A tyrosine on one helix of the target, a Uma2 family endonuclease from Eubacteriales, offered a binder both an aromatic face and a hydroxyl group. Near it lay a patch of phenylalanines, aliphatic side chains and a tryptophan, bordered by glutamates and lysines. The binder was a nanobody of 122 residues. All structures and binding changes described here were computed from predicted interfaces, and none was measured.

Target sequence (possibly one domain of the protein): MICLPFPSIEHQRVLLNIAAEFRNYFRGKPCEVFISPLDLWLINKEKTLNFKVQRGLMLICDKAGLRESAYYGVPILIIEIISPSNQSHDRIRKYNTYMEFGVKEYWIVNPKLKTIEVYV

Starting nanobody: QVQLVESGGGSVQAGGSLRLSCAASGSNIFVLPFGWYRQAPGKQRELVAAIFSAYIISYADFVKGRFTISRDNAKNTVYLQMNSLKPEDTAVYYCKATIILLGAPIEIYHYWGQGTQVTVSS

Folding the sequences together gives this model.
């Protein structure tokens, strides 16, 4: 059995605050927000890649790919909330992969540095 | 302390154009959705247009392609380009913003501007 570190209180507060605002904004609208963890299968004409979104949320407007425990498709927006211990050095690779599959926006929220980076 | 400042209102003849601006001021802020609302005398305030992100924009049905909402994230500013204006567009136009204060902890607040008058003469 593998035990993963629990998200910090700060991470949980940030996730909850952002998720609640998205949930309220998209109530009655076609797009829907999902919080982590969520199994994501990005699909384009050539390939399919699996991501386990562990520390964030995604906004899905094309709901045809929703299944019982996974999403097969392309979210319009992916948000990652990072911490000093897992500050990704591969954010460029993630960005390139997400854009290759057609994700429109990728946000990196850094609560410690008080930044939100927006990649379009 | 966050403030929303609207500008660009005024008087115009029917068929004319106006461009409204709304700038959010404050340090360590990120503006999530911006929206424009309007209120004519004796009527309820109604949504005109909202921009959540570059790809997520909504318009009220009465806009019918005449108005365009856009944002400049570097300036924390939202714009409403209003073309083909009609007398029924006469109202006070309000900016509404959801603001993330980038502190510890991160906090989310909703703000309204004080409004800018738009008057369209026939």

Numbering ran sequentially along each chain, without an antibody numbering scheme. In the starting model, the binder's CDR1 set Phe30 against the target's Trp107, Ile116 and Val118, and Pro33 against that tyrosine, Tyr25. CDR2 laid Phe52 across the target's Phe22, Tyr25 and Phe26 and hydrogen-bonded to its Glu105. CDR3 ran along the target's helical residues Val14, Asn17 and Glu21. Each variant was built on the best design so far, the incumbent, and judged against it. Every swap was in the binder.

## Variant 1: Ile106Val

The predicted effect of Ile106Val on binding was negligible. In CDR3, Ile106 had rested against the target's Val14 and Pro111 while its backbone hydrogen-bonded to Asn17. Valine, one carbon shorter, kept Val14 and the backbone bond but no longer reached Pro111. The binder's Leu32 also slipped off the target's Glu21. Neither lost contact seemed to matter much, and the starting design remained the incumbent.

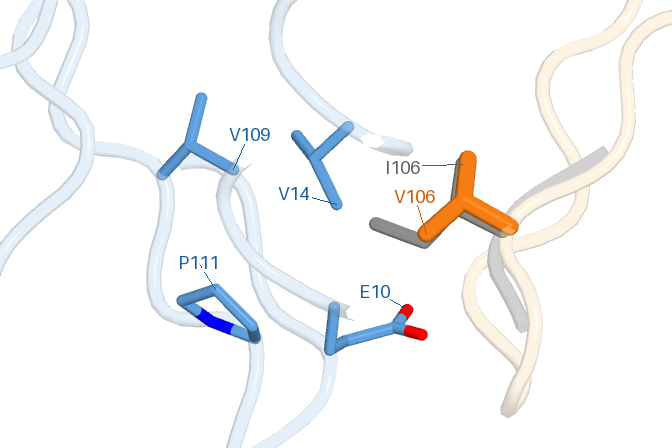
Ile106Val, with the old side chain in gray, the new one in orange, and the target's Glu10, Val14, Val109 and Pro111 in blue. In every panel, a dashed line is a polar contact in that particular model; the text goes by what most predictions agree on, which may be fewer bonds.

## Variant 2: Phe30Ser/Phe52Ile

Phe30Ser/Phe52Ile appeared highly unfavorable to predicted binding. The model could no longer place the nanobody with confidence, so there were no new contacts to read. Phe30 had covered the target's strand residues Trp107, Ile116 and Val118, and Phe52 its helical cluster of Phe22, Tyr25 and Phe26. Serine offers almost no nonpolar surface, and isoleucine lacks a flat ring. Either loss could have undone the interface, and the pair was discarded.

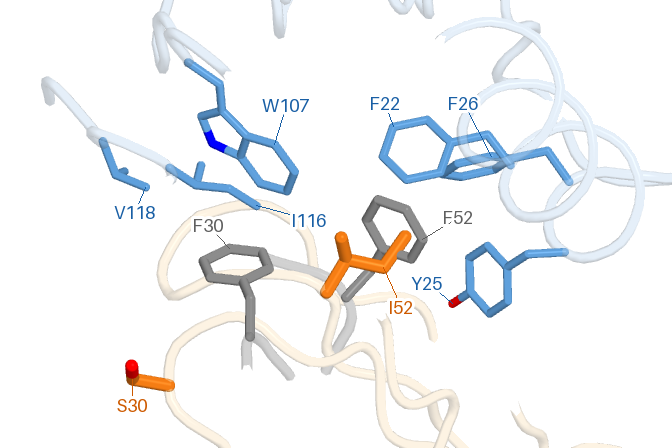
Phe30Ser and Phe52Ile, shown with the target's Phe22, Tyr25, Phe26, Trp107, Ile116 and Val118.

## Variant 3: Ser53Gly

Ser53Gly, compared with the incumbent, was predicted to enhance affinity greatly. In CDR2, Ser53 had hydrogen-bonded to the target's Glu105, whereas glycine only grazed Glu105 and Trp107. The gains came elsewhere: the binder's framework residues Tyr37 and Leu47 reached Tyr25, the former through a hydrogen bond, and its Leu32 moved from Glu21 to the nonpolar Ile18. The backbone bond from binder Ile106 to Asn17 disappeared.

Glycine takes little room and permits backbone angles that other residues resist, so it probably let the loop settle more comfortably against the target. This variant became the incumbent.

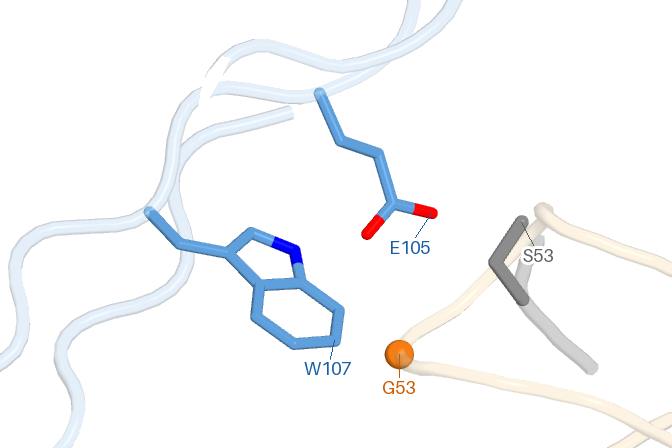
Ser53Gly beside the target's Glu105 and Trp107.

## Variant 4: Lys96Asp/Ile100Leu

For Lys96Asp/Ile100Leu, the computed effect on binding was unfavorable. In CDR3, Lys96 had brushed the target's Tyr25, while aspartate made no lasting contact. Leu100 sat more firmly against the target's Ile18 than isoleucine had. However, the binder's Leu32 lost Ile18, and its Tyr37 and Leu47 lost Tyr25. Reversing a charge near Tyr25 may have disturbed the fit, although this variant alone could not separate the swaps. Neither was kept.

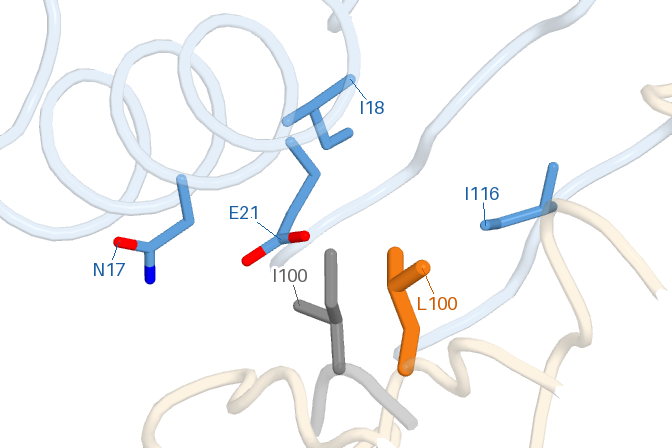
Ile100Leu among the target's Asn17, Ile18, Glu21 and Ile116.

## Variant 5: Phe52His/Ser58Ala

It seemed from the prediction that Phe52His/Ser58Ala was very damaging to binding. No reliable arrangement of the complex emerged. In the incumbent, Phe52 was surrounded by the target's Glu21, Phe22, Tyr25, Phe26 and Trp107, while Ser58, also in CDR2, hydrogen-bonded to the Tyr25 backbone and touched Phe26. Histidine keeps a ring, but a smaller and more polar one that would be expected to suit this greasy setting poorly. Alanine removed the hydroxyl at 58, so both swaps were suspect, and both were dropped.

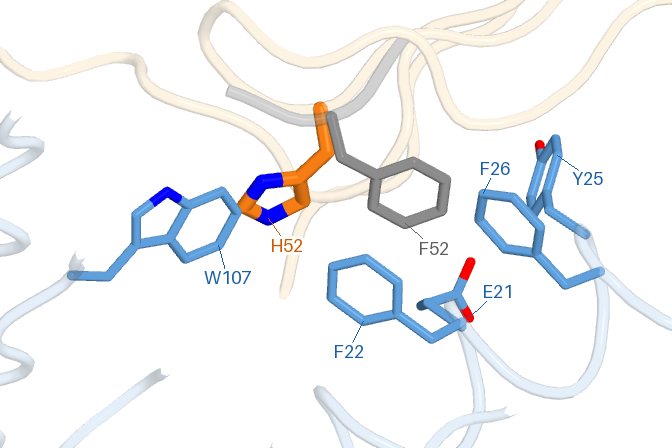
Phe52His, with the variant laid onto the earlier design's pose, among the target's Glu21, Phe22, Tyr25, Phe26 and Trp107.

## Variant 6: Tyr55Arg/Ser58Gln

Relative to the incumbent, Tyr55Arg/Ser58Gln was predicted to reduce affinity. In CDR2, Arg55 did what tyrosine had done, bonding through its backbone to the target's Glu105 and leaning on Val120. The longer Gln58 hydrogen-bonded to Tyr25 and lay against it and Lys29, giving up serine's contact with Phe26.

New hydrogen bonds joined binder Ile56 to Glu105 and His110 to Glu21. Against these, the binder's Tyr37 lost Tyr25, Phe52 lost Glu21 and Ile56 lost Phe26. The added polar contacts apparently did not repay the looser packing, and the incumbent stood.

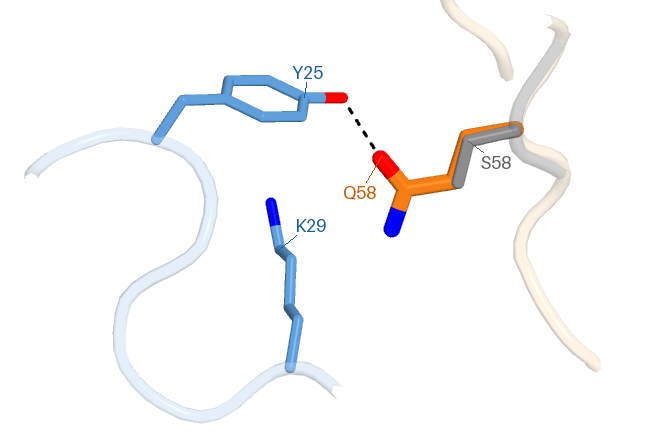
Ser58Gln near the target's Tyr25 and Lys29, with the old binder laid onto the new pose.

## Variant 7: Leu32Val/Phe52Asn

The modelled effect of Leu32Val/Phe52Asn on binding was severely unfavorable. Once again the binder's position on the target was left uncertain. Leu32, in CDR1, had bridged the target's Ile18 and Trp107, a span that valine might be too short to cover. Asparagine at 52 would bring a small polar amide to the aromatic cluster. The pair was rejected. Every replacement of Phe52 had now cost the model its confidence, which implicated that ring, though each had come with a second swap.

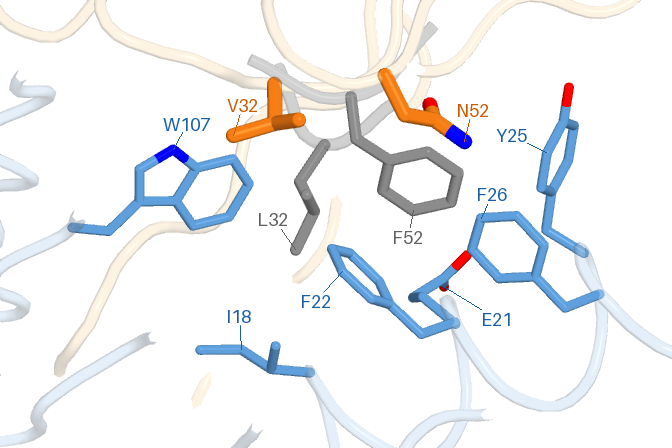
Leu32Val and Phe52Asn, shown with the target's Ile18, Glu21, Phe22, Tyr25, Phe26 and Trp107.

## Variant 8: Ala54Phe/Pro105Asp

Placed in the incumbent, Ala54Phe/Pro105Asp appeared to weaken predicted binding. In CDR2, Phe54 kept alanine's backbone bond to the target's Glu105 and added ring contacts with Glu105 and Val118. In CDR3, the binder's Pro105 had skimmed the target's Arg13, and aspartate only skimmed Lys114.

The binder's Ile100 gained Ile116 and His110 bonded to Glu21, but Leu32 left Ile18, and Tyr37 and Leu47 left Tyr25. Either the bulky ring or the loss of proline's rigidity might have shifted the binder. The swaps were not retained.

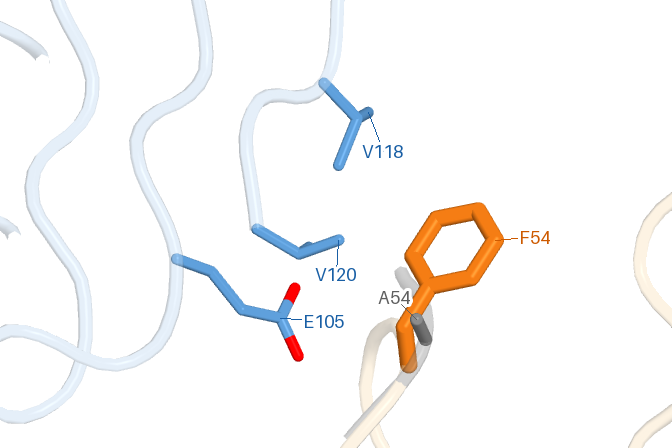
Ala54Phe beside the target's Glu105, Val118 and Val120.

## Variant 9: Tyr55Ser/Ser58Asp

Tyr55Ser/Ser58Asp was expected to raise affinity above the incumbent's. Ser55 gave up the target's Val120 but kept the backbone bond to Glu105 and added a side-chain hydrogen bond to it. Asp58 hydrogen-bonded to Tyr25, lay against it, and formed a salt bridge with the target's Lys29, which a neutral serine or glutamine could not do.

The binder's Leu32 traded Ile18 for Phe22, its Ile56 reached Lys104, and its His110 bonded to Glu21. Tyr37 and Leu47 let go of Tyr25, so those framework contacts were evidently dispensable here. Both swaps were carried forward in the new incumbent, with the credit undivided.

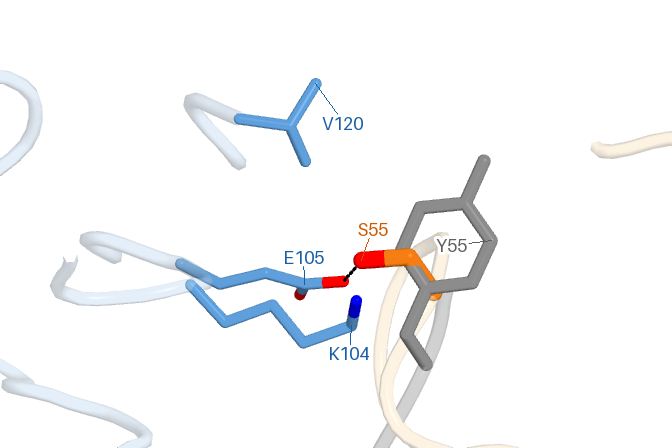
Tyr55Ser near the target's Lys104, Glu105 and Val120.

## Variant 10: Asp58Tyr

The predicted effect of Asp58Tyr on binding was strongly unfavorable. Tyrosine merely rested against the target's Lys29, losing the salt bridge and all of aspartate's hold on Tyr25. Farther away, the binder's Leu102 lost Val109 and Thr115 and its Ile106 lost Arg13, although Ile100 gained Ile116. As a lone swap, this gave good reason to infer that a compact acid suited the spot much better than a large neutral ring. Asp58 stayed.

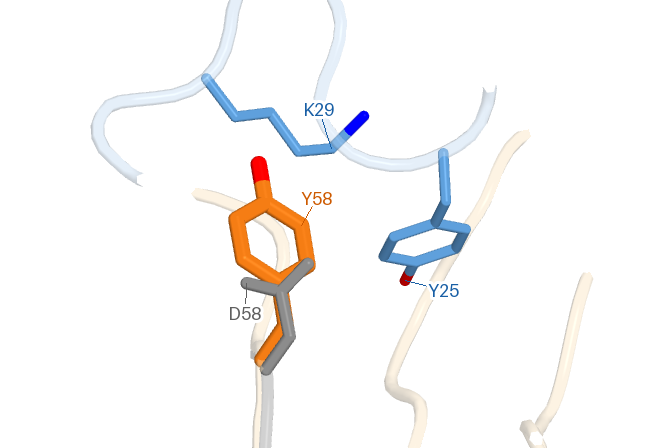
Asp58Tyr beside the target's Tyr25 and Lys29.

## Variant 11: Ile56Lys/Ile106Gln

Ile56Lys/Ile106Gln looked very unfavorable to binding in the model. In CDR2, Ile56 had nestled against the target's Ile76, Leu77, Lys104 and Glu105. Lysine left that niche for Phe26, Cys31 and Cys61. Gln106 kept the target's Val14 and made a backbone bond to Asn17, but lost the packing against Arg13 and Asn17. The binder's Ala50 also lost Tyr25. Two hydrophobic side chains had become polar, a plausible cause of the decline, and neither swap was kept.

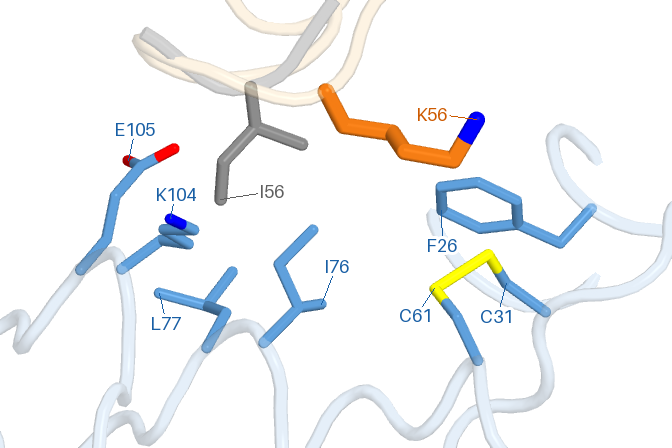
Ile56Lys, shown with the target's Phe26, Cys31, Cys61, Ile76, Leu77, Lys104 and Glu105.

## Variant 12: Ile100Leu

Ile100Leu on its own was predicted to leave affinity about where it was. As before, leucine turned a glancing contact with the target's Ile18 into a firm one. Meanwhile the binder's Pro33 lost Tyr25, and its Ile106 exchanged Asn17 for Glu10. This neutral result pointed to Lys96Asp as the likelier cause of the decline in variant 4, although the incumbent had changed in between. Ile100 was retained.

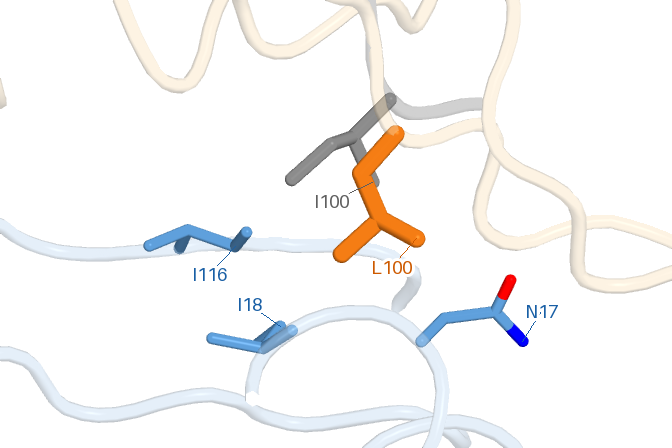
Ile100Leu near the target's Asn17, Ile18 and Ile116.

## Variant 13: Pro33Leu/Ile99Val

For Pro33Leu/Ile99Val, the computed effect on binding was favorable. In CDR1, Leu33 lay against the target's Tyr25, as proline had. Position 99, in CDR3, made no persistent target contact with either side chain. Next door, the binder's Ile100 now engaged Ile18 and Ile116, and its Ile106 reached Pro111, while Ile56 lost Lys104 and Leu102 lost Val109 and Thr115.

Leucine may have covered the tyrosine better, or valine may have helped CDR3 settle, but the contacts did not decide between these readings. Both swaps passed into the new incumbent.

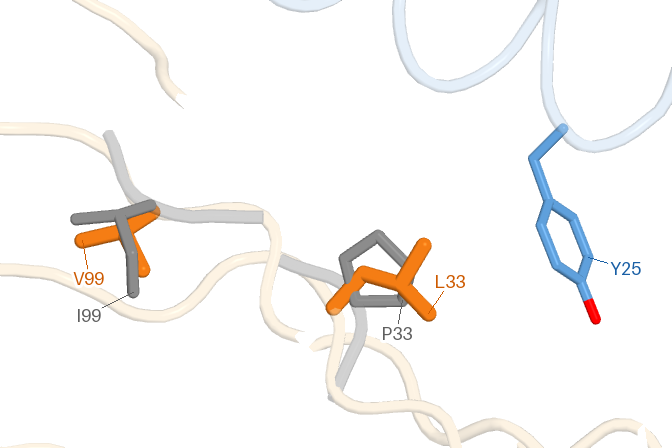
Pro33Leu and Ile99Val, shown with the target's Tyr25.

## Variant 14: Phe30Leu/Ser55Asp

It appeared that Phe30Leu/Ser55Asp was sharply detrimental to predicted binding. Leu30 held only the target's Ile116, abandoning Trp107 and Val118. Asp55 kept the backbone bond to Glu105 and formed a salt bridge with the target's Lys104, but lost serine's side-chain bond and brought a negative charge near Glu105. In CDR3, Leu102 lost Ile116 and Ile108 lost Ile18, while Thr98 gained a bond to Glu21. The reduced coverage at 30 was a likely cause, with charge repulsion also possible. The pair was set aside.

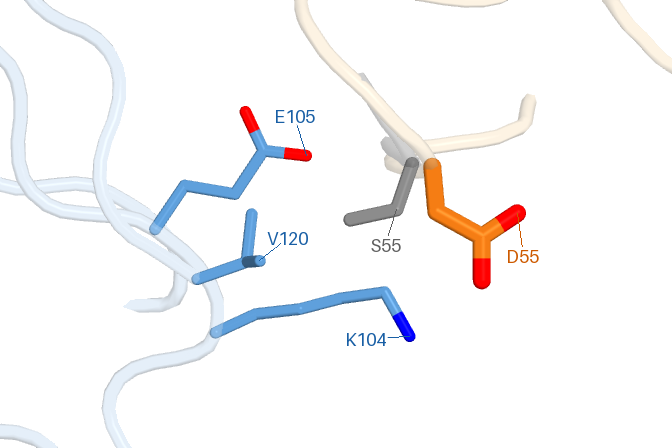
Ser55Asp beside the target's Lys104, Glu105 and Val120.

## Variant 15: Ser55Gln/Ile56Arg

Ser55Gln/Ile56Arg, compared with the incumbent, was predicted to lower affinity. Gln55 kept the backbone bond to the target's Glu105 and lay against Glu105 and Val120, without serine's side-chain bond. Arg56, like lysine earlier, left Ile76 and Leu77 and turned toward Phe26. The binder's Asp58 also lost its packing against Tyr25 and its salt bridge to Lys29. A long charged side chain at 56 may thus have unsettled its neighbors as well as vacating the niche. The incumbent was unchanged.

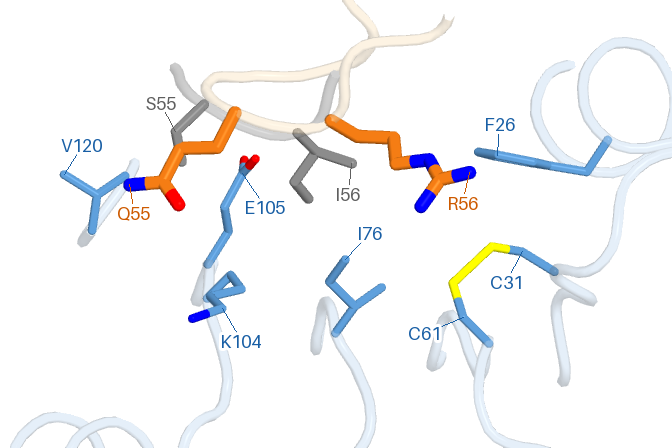
Ser55Gln and Ile56Arg, shown with the target's Phe26, Ile76, Lys104, Glu105 and Val120.

## Variant 16: Ser55Lys

The modelled effect of Ser55Lys on binding was essentially nil. Lysine lay along the target's Lys104 and lost serine's side-chain bond to Glu105. Its backbone bond survived, and the backbone of binder Ile56 added another. Every residue tried at 55 had kept that backbone bond, suggesting that the main chain mattered more there than the side chain. Such tolerance also shifted suspicion toward the partner swaps in variants 6, 14 and 15. Ser55 stayed.

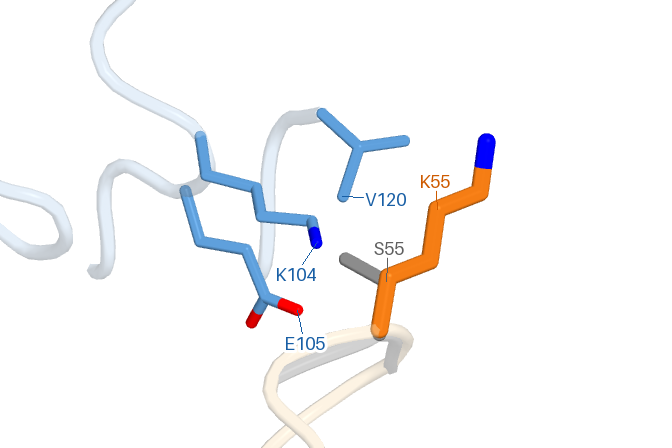
Ser55Lys near the target's Lys104, Glu105 and Val120.

## What the predictions favored

The best design overall was variant 13, which carried Pro33Leu/Ser53Gly/Tyr55Ser/Ser58Asp/Ile99Val. It had a confidently modelled interface and was predicted to bind far better than the starting nanobody.

Final sequence: QVQLVESGGGSVQAGGSLRLSCAASGSNIFVLLFGWYRQAPGKQRELVAAIFGASIIDYADFVKGRFTISRDNAKNTVYLQMNSLKPEDTAVYYCKATVILLGAPIEIYHYWGQGTQVTVSS

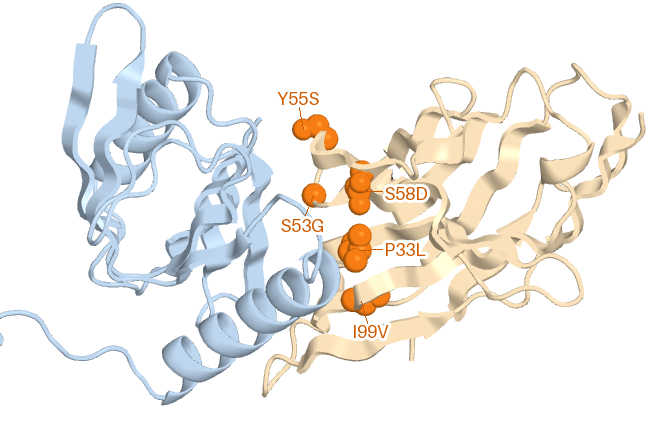
The final complex, with the target in pale blue, the binder in pale orange, and the side chains that differ from the start as orange spheres.

The predictions favored broad nonpolar coverage of this target. That meant binder Phe52 on the target's Phe22, Tyr25 and Phe26, Phe30 on Trp107, Ile116 and Val118, and Ile56 against Ile76 and Leu77, although none of these was changed alone. Binder Leu32 and Leu33 extended the coverage over Ile18, Phe22 and Tyr25. CDR3 added aliphatic contacts along the helix and Ile116, and it tolerated leucine at 100 and valine at 106.

In CDR2, the model preferred glycine at 53, the clearest single gain, and aspartate at 58 to meet the target's Tyr25 and Lys29. The backbone at 54 and 55 consistently bonded to Glu105, with serine or lysine serving about equally at 55. The changes to avoid, on these predictions, were smaller or more polar residues at 30 and 52, long positive side chains at 56, a bulky ring at 58 and, less certainly, an acid at 96.